# Reading substitutions in a minibinder against ribosomal protein bS6m

The target is small ribosomal subunit protein bS6m from Jaculus jaculus, possibly one domain of it: MPRYELALLLKAMQRPETVAALKRTVEALLDRGAIVRNLESLGERTLPYKISAHSQKHRRAGYFLVDFYAPTTMVDSILDHLSRDTDVVRPTVVKHPLTQEVKECDGIVPVPLQEKLYSTKRSKK

The starting design is a 63-residue minibinder: MKSKEELKKEFEEFKKKYKKQAEIGVDLMLKAGDNDGGESREELLKMYEEHMKAQFIILVLLQ

This is the structural model for those sequences.
């Protein structure tokens, strides 16, 4: 099951508005067949540069991380939805690193993956 | 503010509401080959069901 991390920058708002935006975000994920594992607040931060979003420039944003599973084909729909939310300054989705588990649990089935790694000269399907 | 019975009722409604989305998500994963471990449709649906409570709790905590 593909696992992602959503880095969500919300415009600086009061707590009720921030909570509503987070709720909309989680619901949008669930509506698209995602599984939300965790939501973490990293606090309100000063951005390293002003970000223009929704006809406004933002110097500060609330920073949140959402850990989720989703179909690979729905990631663009998730980002498109979040980009249209006027309270969202910037959504960014990256593939979640599973490295903390791979070394201890998943390293036991090396042959199929290692064979693919050793044949690097062709395009992959 | 909410009683234990009210939360239980809301959780059952939450599961009913998102059951269709879970089936759509599983079918999309199967079509895209997203089942890297060879999970069956039933196994993927079970994973969605196992996470339903945690997702509901996240939404409740956003109140």
């Amino acid at each position: 099951m593909p696992r992602y991390e959503l880095a969500l920058l919300l415009k600086a708002m009061q707590r009720p508005e921030t909570v509503a935006a987070l709720k909309r975000t989680v619901e949008a994920l669930l509506d698209r067949g995602a599984i939300v594992r965790n939501l973490e607040s990293l606090g309100e931060r000063t951005l390293p540069y002003k970000i223009s979003a929704h006809s406004q420039k933002h110097r500060r944003a609330g920073y949140f991380l959402v850990d989720f599973y989703a179909p690979t084909t729905m990631v663009d729909s998730i980002l498109d939805h979040l980009s249209r939310d006027t309270d969202v300054v910037r959504p960014t989705v990256v593939k979640h690193p599973l490295t903390q588990e791979v070394k201890e649990c998943d390293g036991i089935v090396p042959v199929p993956l290692q064979e693919k790694l050793y044949s690097t000269k062709r395009s992959k399907k | 503010m909410k009683s234990k019975e009210e939360l239980k009722k809301e959780f059952e409604e939450f599961k009913k509401k998102y059951k269709k989305q879970a089936e759509i998500g599983v079918d999309l994963m199967l079509k895209a080959g997203d089942n890297d471990g060879g999970e069956s449709r039933e196994e993927l649906l079970k994973m969605y069901e196992e996470h339903m409570k945690a997702q509901f709790i996240i939404l409740v905590l956003l109140q």

The site on the target includes a helical face running from V19 to D31, strand residues I35, V36, L39 and Y69, and a patch formed by M1, P2 and A70 through M74. The binder meets it with two helices and the loop between them.

All structures here are modeled, so every effect on binding is a prediction, not a measurement. Substitutions are always in the binder. Each mutant is built on and compared with the reference, the best design so far.

## 1. M29F + Q55K

Would M29F + Q55K be a gain or a loss for binding to the target?

Prediction: A large loss. In the reference, M29 on the binder's first helix lies against target M1, P2, A70 and P71. On the second helix, Q55 contacts target L30, I35 and V36 and hydrogen-bonds to the V36 backbone. The mutant cannot be placed reliably. A rigid ring may fit worse than flexible methionine, and lysine brings a charge to a largely nonpolar spot.

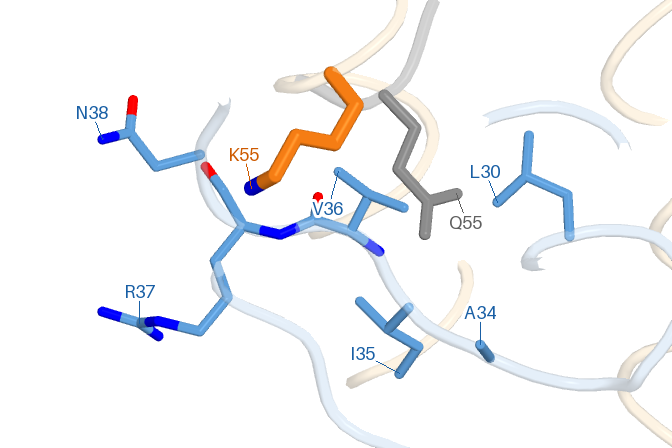
Q55K overlaid on the reference pose near target L30, I35 and V36, with the old side chain gray, the new one orange and target residues blue. In every panel, a dashed line is a polar contact in that particular model; the discussion ignores those that don't recur across predictions.

## 2. Y18F + M47Q + L59V

Does Y18F + M47Q + L59V strengthen or weaken the complex with the target?

Prediction: Weakens it. Binder Y18, on the first helix, rests on target L30 and D31, while second-helix M47 and L59 meet target M1 and V26, respectively. The mutant's binding mode is uncertain. Removing a hydroxyl, making a nonpolar contact polar and shortening a leucine could each contribute.

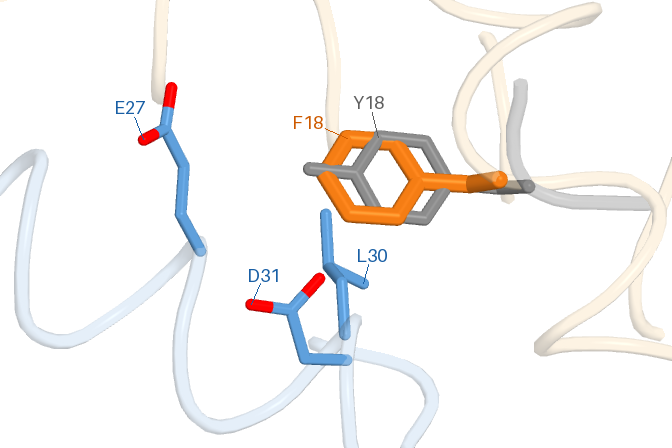
Y18F beside target E27, L30 and D31.

## 3. Q55V + L59K

Does Q55V + L59K weaken or strengthen binding to the target?

Prediction: Weakens it greatly. No dependable pose emerges. Valine's side chain cannot make the hydrogen bond that binder Q55 offers the target's V36 backbone, and lysine puts a charge where binder L59 covers nonpolar target V26. Either could explain the drop.

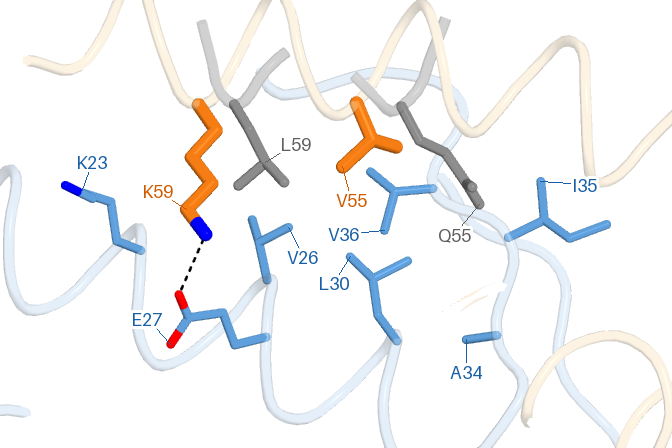
Q55V + L59K near target V26, L30 and V36.

## 4. D34L + Y48M

Can I order D34L + Y48M without worrying about losing binding?

Prediction: No, binding likely drops sharply. In the binder's loop, D34 touches target P2 and hydrogen-bonds to T72, including its backbone. Second-helix Y48 lies against target M1, G33 and I35 and hydrogen-bonds to the G33 backbone. Neither replacement has a comparable polar group, which may be why the mutant finds no convincing position.

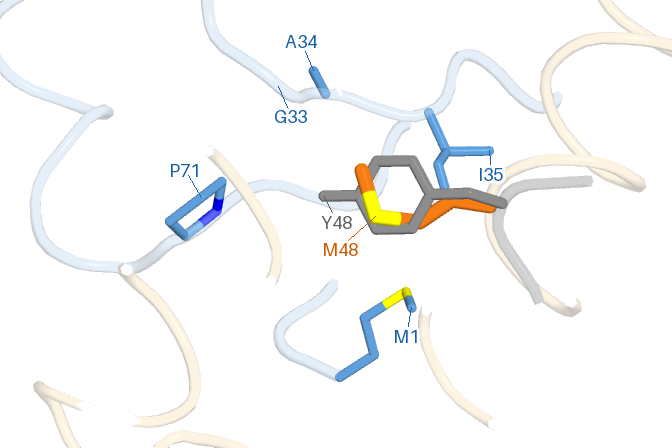
Y48M overlaid on the reference pose near target M1, G33 and I35.

## 5. F14Y + Y48A + Q63W

What's the binding verdict on F14Y + Y48A + Q63W?

Prediction: Unfavorable, with weaker binding. First-helix F14 contacts target L30, and the binder's terminal Q63 only grazes target V19 and K23. The mutant's placement is unresolved. Alanine removes both the ring and the hydrogen-bonding hydroxyl of binder Y48, a plausible cost, though the other substitutions may share the blame.

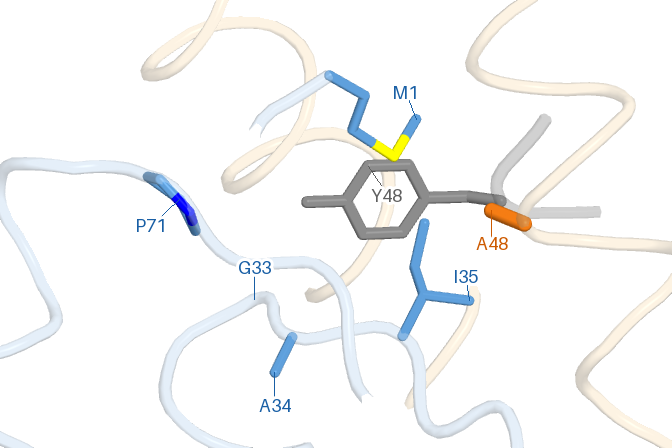
Y48A beside target M1, G33 and I35.

## 6. Y18E + L28F

Would Y18E + L28F be a gain or a loss for binding?

Prediction: A large loss. The mutant has no well-defined docking position. Glutamate replaces the ring of binder Y18 with a negative charge near the target's acidic D31, suggesting repulsion. Phenylalanine may also crowd target P71 and M74, which binder L28 touches from the first helix.

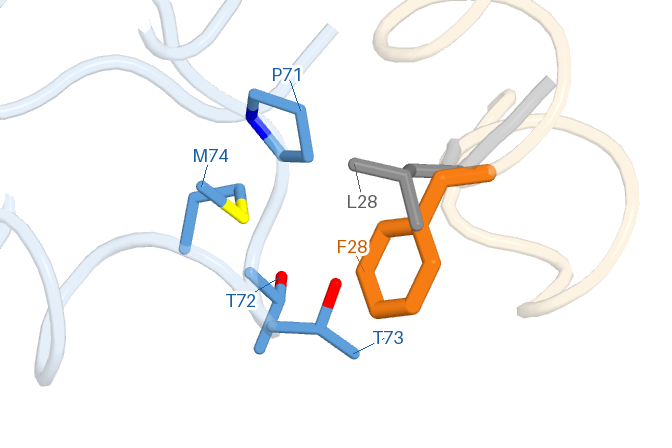
L28F overlaid on the reference pose near target P71 and M74.

## 7. D34H + E39M

Does D34H + E39M strengthen or weaken the complex?

Prediction: Weakens it greatly. Both positions lie in the binder's loop, where E39 merely brushes target M1 but D34 hydrogen-bonds to target T72. The mutant cannot be positioned with confidence. Histidine's different shape and charge make it the likelier cause, although it is not tested alone.

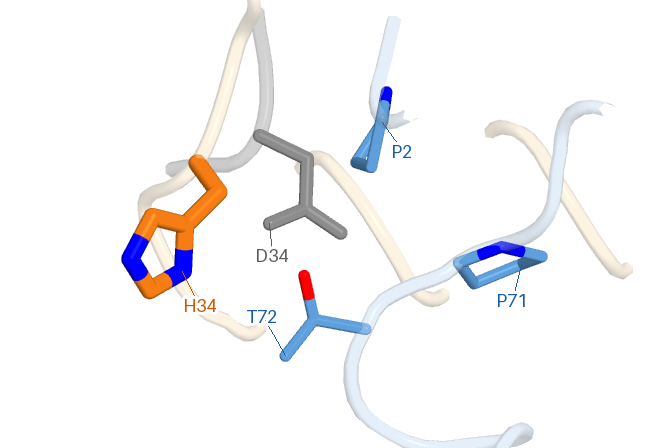
D34H overlaid on the reference pose near target P2, P71 and T72.

## 8. L28V + L62K

Does L28V + L62K weaken or strengthen binding?

Prediction: Weakens it greatly. Near the end of the binder's second helix, L62 nestles among target V19, L22, K23 and L39. The mutant yields no trustworthy pose. Lysine would bring a positive charge into this mostly hydrophobic patch, next to target K23, and valine at binder position 28 may fall short of target P71 and M74.

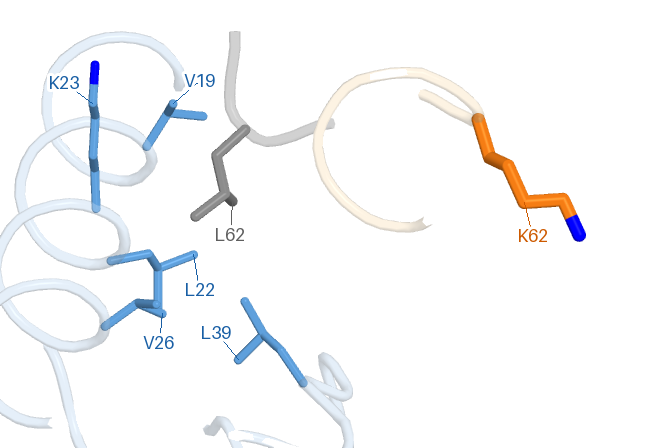
L62K overlaid on the reference pose near target V19, L22, K23 and L39.

## 9. Q55N + I58L

Can I order Q55N + I58L without worrying about losing binding?

Prediction: Yes, binding should improve. Binder N55 gives up glutamine's contact with target I35 but still touches L30 and V36 and keeps the hydrogen bond to the V36 backbone. One turn along the helix, binder I58 meets target N38 and L39, whereas L58 meets V26, V36 and L39. Binder L59 also picks up target E27.

The shorter amide and differently branched leucine may seat the helix more snugly on the nonpolar surface, though their contributions cannot be separated. Both carry forward into the new reference.

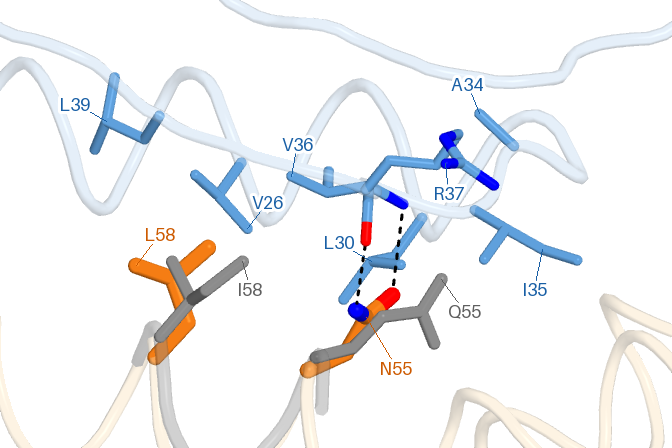
Q55N + I58L near target V26, L30, V36 and L39.

## 10. G25F + N55F + L58W

What's the binding verdict on G25F + N55F + L58W?

Prediction: Very unfavorable, with much weaker binding. First-helix G25 makes only glancing contact with target G33 and P71, while binder N55 and L58 lie against target V36. The mutant has no credible pose. The added rings may be too bulky, and phenylalanine cannot supply asparagine's hydrogen bond.

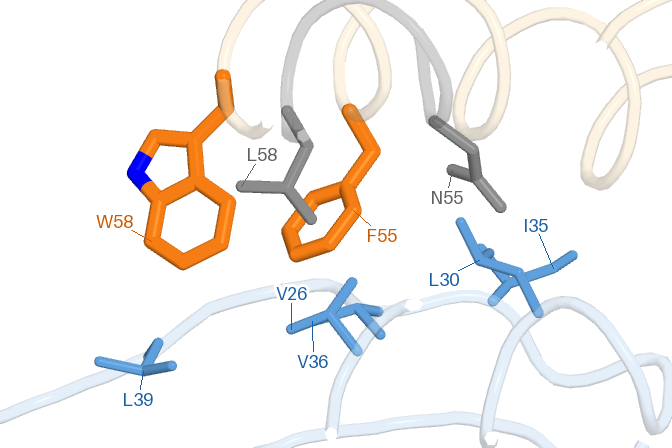
L58W + N55F near target V26, L30, V36 and L39.

## 11. Y18A + M29P + N55A

Would Y18A + M29P + N55A be a gain or a loss for binding?

Prediction: A large loss. Where this mutant would sit is unclear. The alanines remove the binder's ring over target L30 and its amide at the target's V36 backbone. Proline may distort the first helix just where binder M29 meets target M1, P2, A70 and P71.

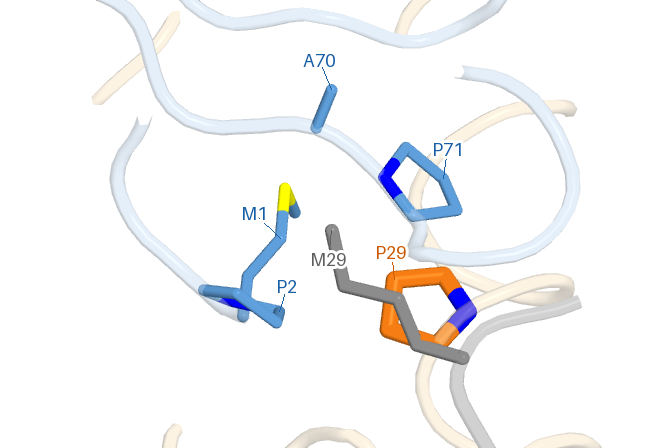
M29P beside target M1, P2, A70 and P71.

## 12. L59N + L62Y

Does L59N + L62Y strengthen or weaken the complex?

Prediction: Weakens it greatly. Binder L59 covers target V26 and E27, and binder L62 fits against target V19, L22, K23 and L39. No reliable arrangement replaces these contacts. Asparagine probably offers too little nonpolar surface, while tyrosine may be too large for its spot.

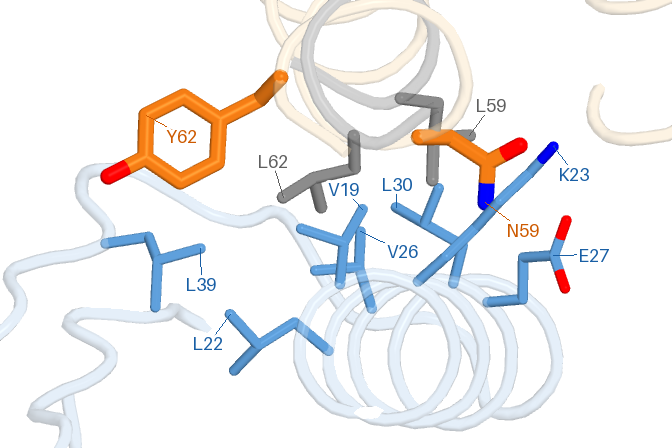
L62Y + L59N overlaid on the reference pose near target V19, L22, V26 and L39.

## 13. M29K + D34N + H51N

Does M29K + D34N + H51N weaken or strengthen binding?

Prediction: Weakens it greatly. The mutant's pose is undetermined. Lysine adds charge to the nonpolar patch that binder M29 covers, D34N alters the hydrogen-bonding partner of target T72, and H51N removes a second-helix ring from target I35. The outcome does not show whether the mild D34N would be tolerated alone.

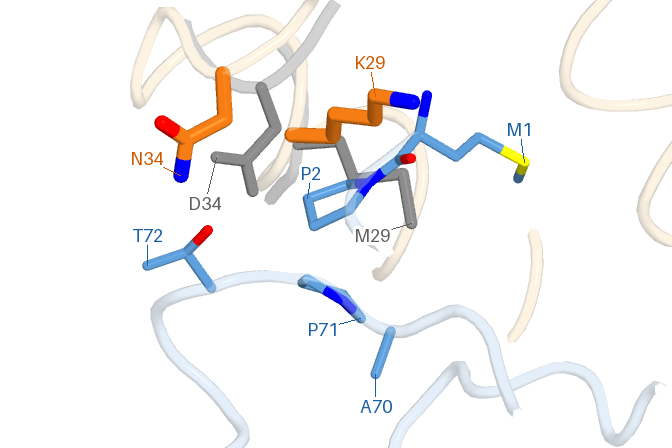
M29K + D34N overlaid on the reference pose near target M1, P2, P71 and T72.

## 14. N55D + L58V + L62K

Can I order N55D + L58V + L62K without worrying about losing binding?

Prediction: No, binding likely falls steeply. The mutant does not dock convincingly. Aspartate resembles binder N55 in shape but cannot donate a hydrogen bond, which may matter at the target's V36 backbone. Valine shortens the side chain reaching target V26, V36 and L39, and lysine again brings charge to the patch around target L22.

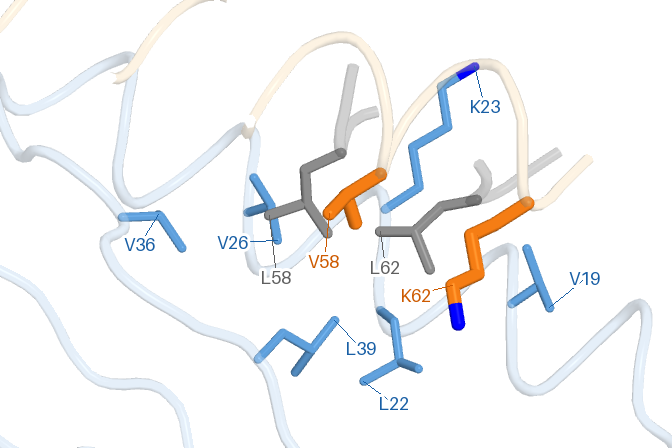
L62K + L58V near target L22, K23, V26, V36 and L39.

## 15. Y18P + L62V

What's the binding verdict on Y18P + L62V?

Prediction: Strongly unfavorable. No secure pose is found. Proline removes the binder's ring from target L30 and D31 and may kink the first helix. Valine keeps binder position 62 nonpolar but may not reach as far toward target V19, L22 and L39.

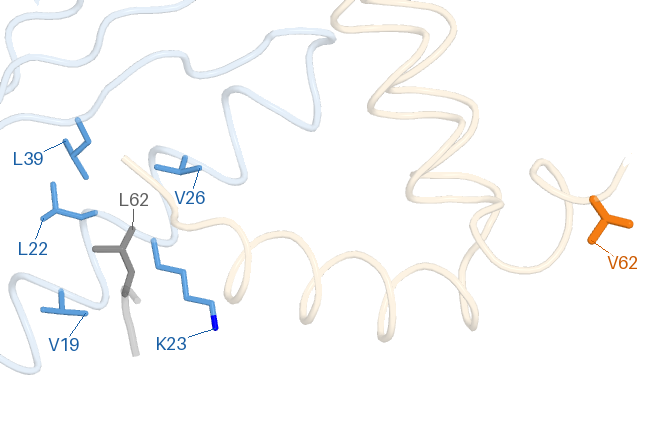
L62V overlaid on the reference pose near target V19, L22, K23 and L39.

## 16. Y18W + Q21N + L28Q

Would Y18W + Q21N + L28Q be a gain or a loss for binding?

Prediction: A large gain. All three lie on the binder's first helix. W18 stays on target L30 and trades tyrosine's contact with D31 for one with I35. N21 retains glutamine's contact with target D31 and adds a hydrogen bond to the L30 backbone. Q28 keeps leucine's contacts with target P71 and M74 and adds a hydrogen bond to T73. Binder L59, meanwhile, loses touch with target E27.

Broader nonpolar coverage and new hydrogen bonds plausibly work together, but no substitution can take sole credit. All three carry forward into the new reference.

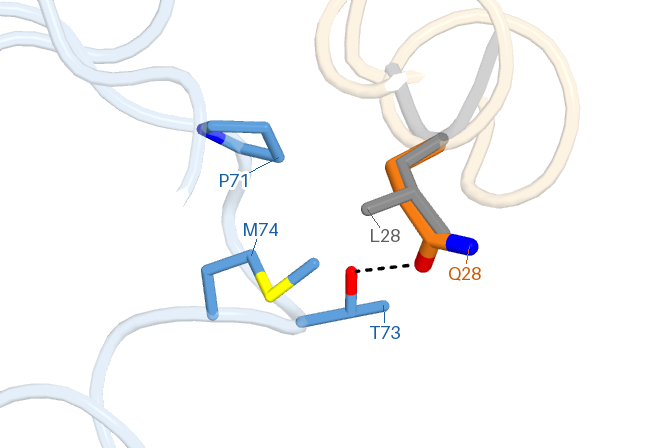
L28Q beside target P71, T73 and M74.

## 17. A32N + I57R

Does A32N + I57R strengthen or weaken the complex?

Prediction: Does neither. First-helix A32 only skims target T73, whereas N32 rests against it and forms a hydrogen bond. Binder position 57, on the second helix, has no persistent target contact as isoleucine or arginine. The contacts do not explain why the added bond brings no benefit, and the reference is retained.

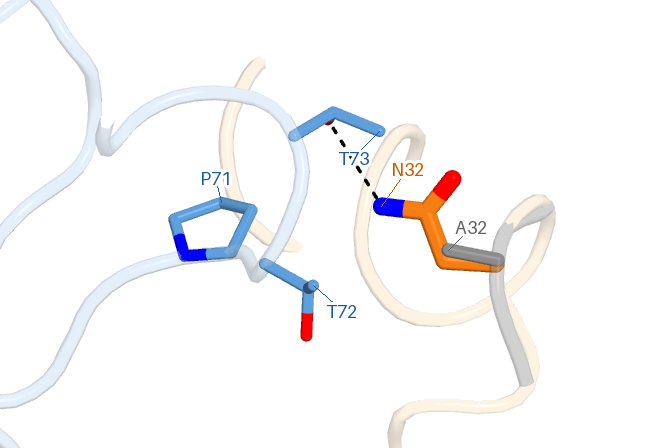
A32N beside target P71, T72 and T73.

## The resulting design

The best design overall is mutant 16: MKSKEELKKEFEEFKKKWKKNAEIGVDQMLKAGDNDGGESREELLKMYEEHMKANFILLVLLQ

It carries Y18W + Q21N + L28Q + Q55N + I58L and is predicted to bind far better than the start, with a confidently modeled interface. That model also shows a salt bridge between binder K17 and target D31.

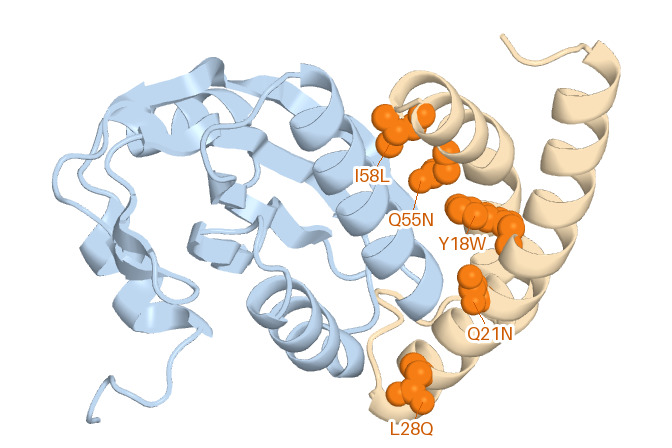
The whole final complex, with the target pale blue, the binder pale orange and side chains that differ from the start as orange spheres.

## What this target wants from a binder

The predictions favor well-fitted nonpolar side chains along the target's helix and strand. Binder F14 and W18 cover target L30, with W18 extending to I35, which binder H51 also touches. Leucines at binder positions 58, 59 and 62 cover the surface formed by target V19, L22, V26, V36 and L39. Binder M29, L44, M47 and Y48 gather around target M1.

They also favor precisely placed polar groups. Binder N21, Y48 and N55 hydrogen-bond to the target backbone at L30, G33 and V36, respectively, while binder Q28 and D34 engage target T73 and T72. An extra hydrogen bond does not guarantee a predicted gain.

The models argue against new charges on the nonpolar patches, prolines in the first helix, bulky rings at binder positions 55, 58 and 62, shorter replacements for the second helix's leucines, and removal of the hydrogen-bonding groups at 34, 48 and 55. Because every mutant combines substitutions, these preferences for individual positions remain inferences.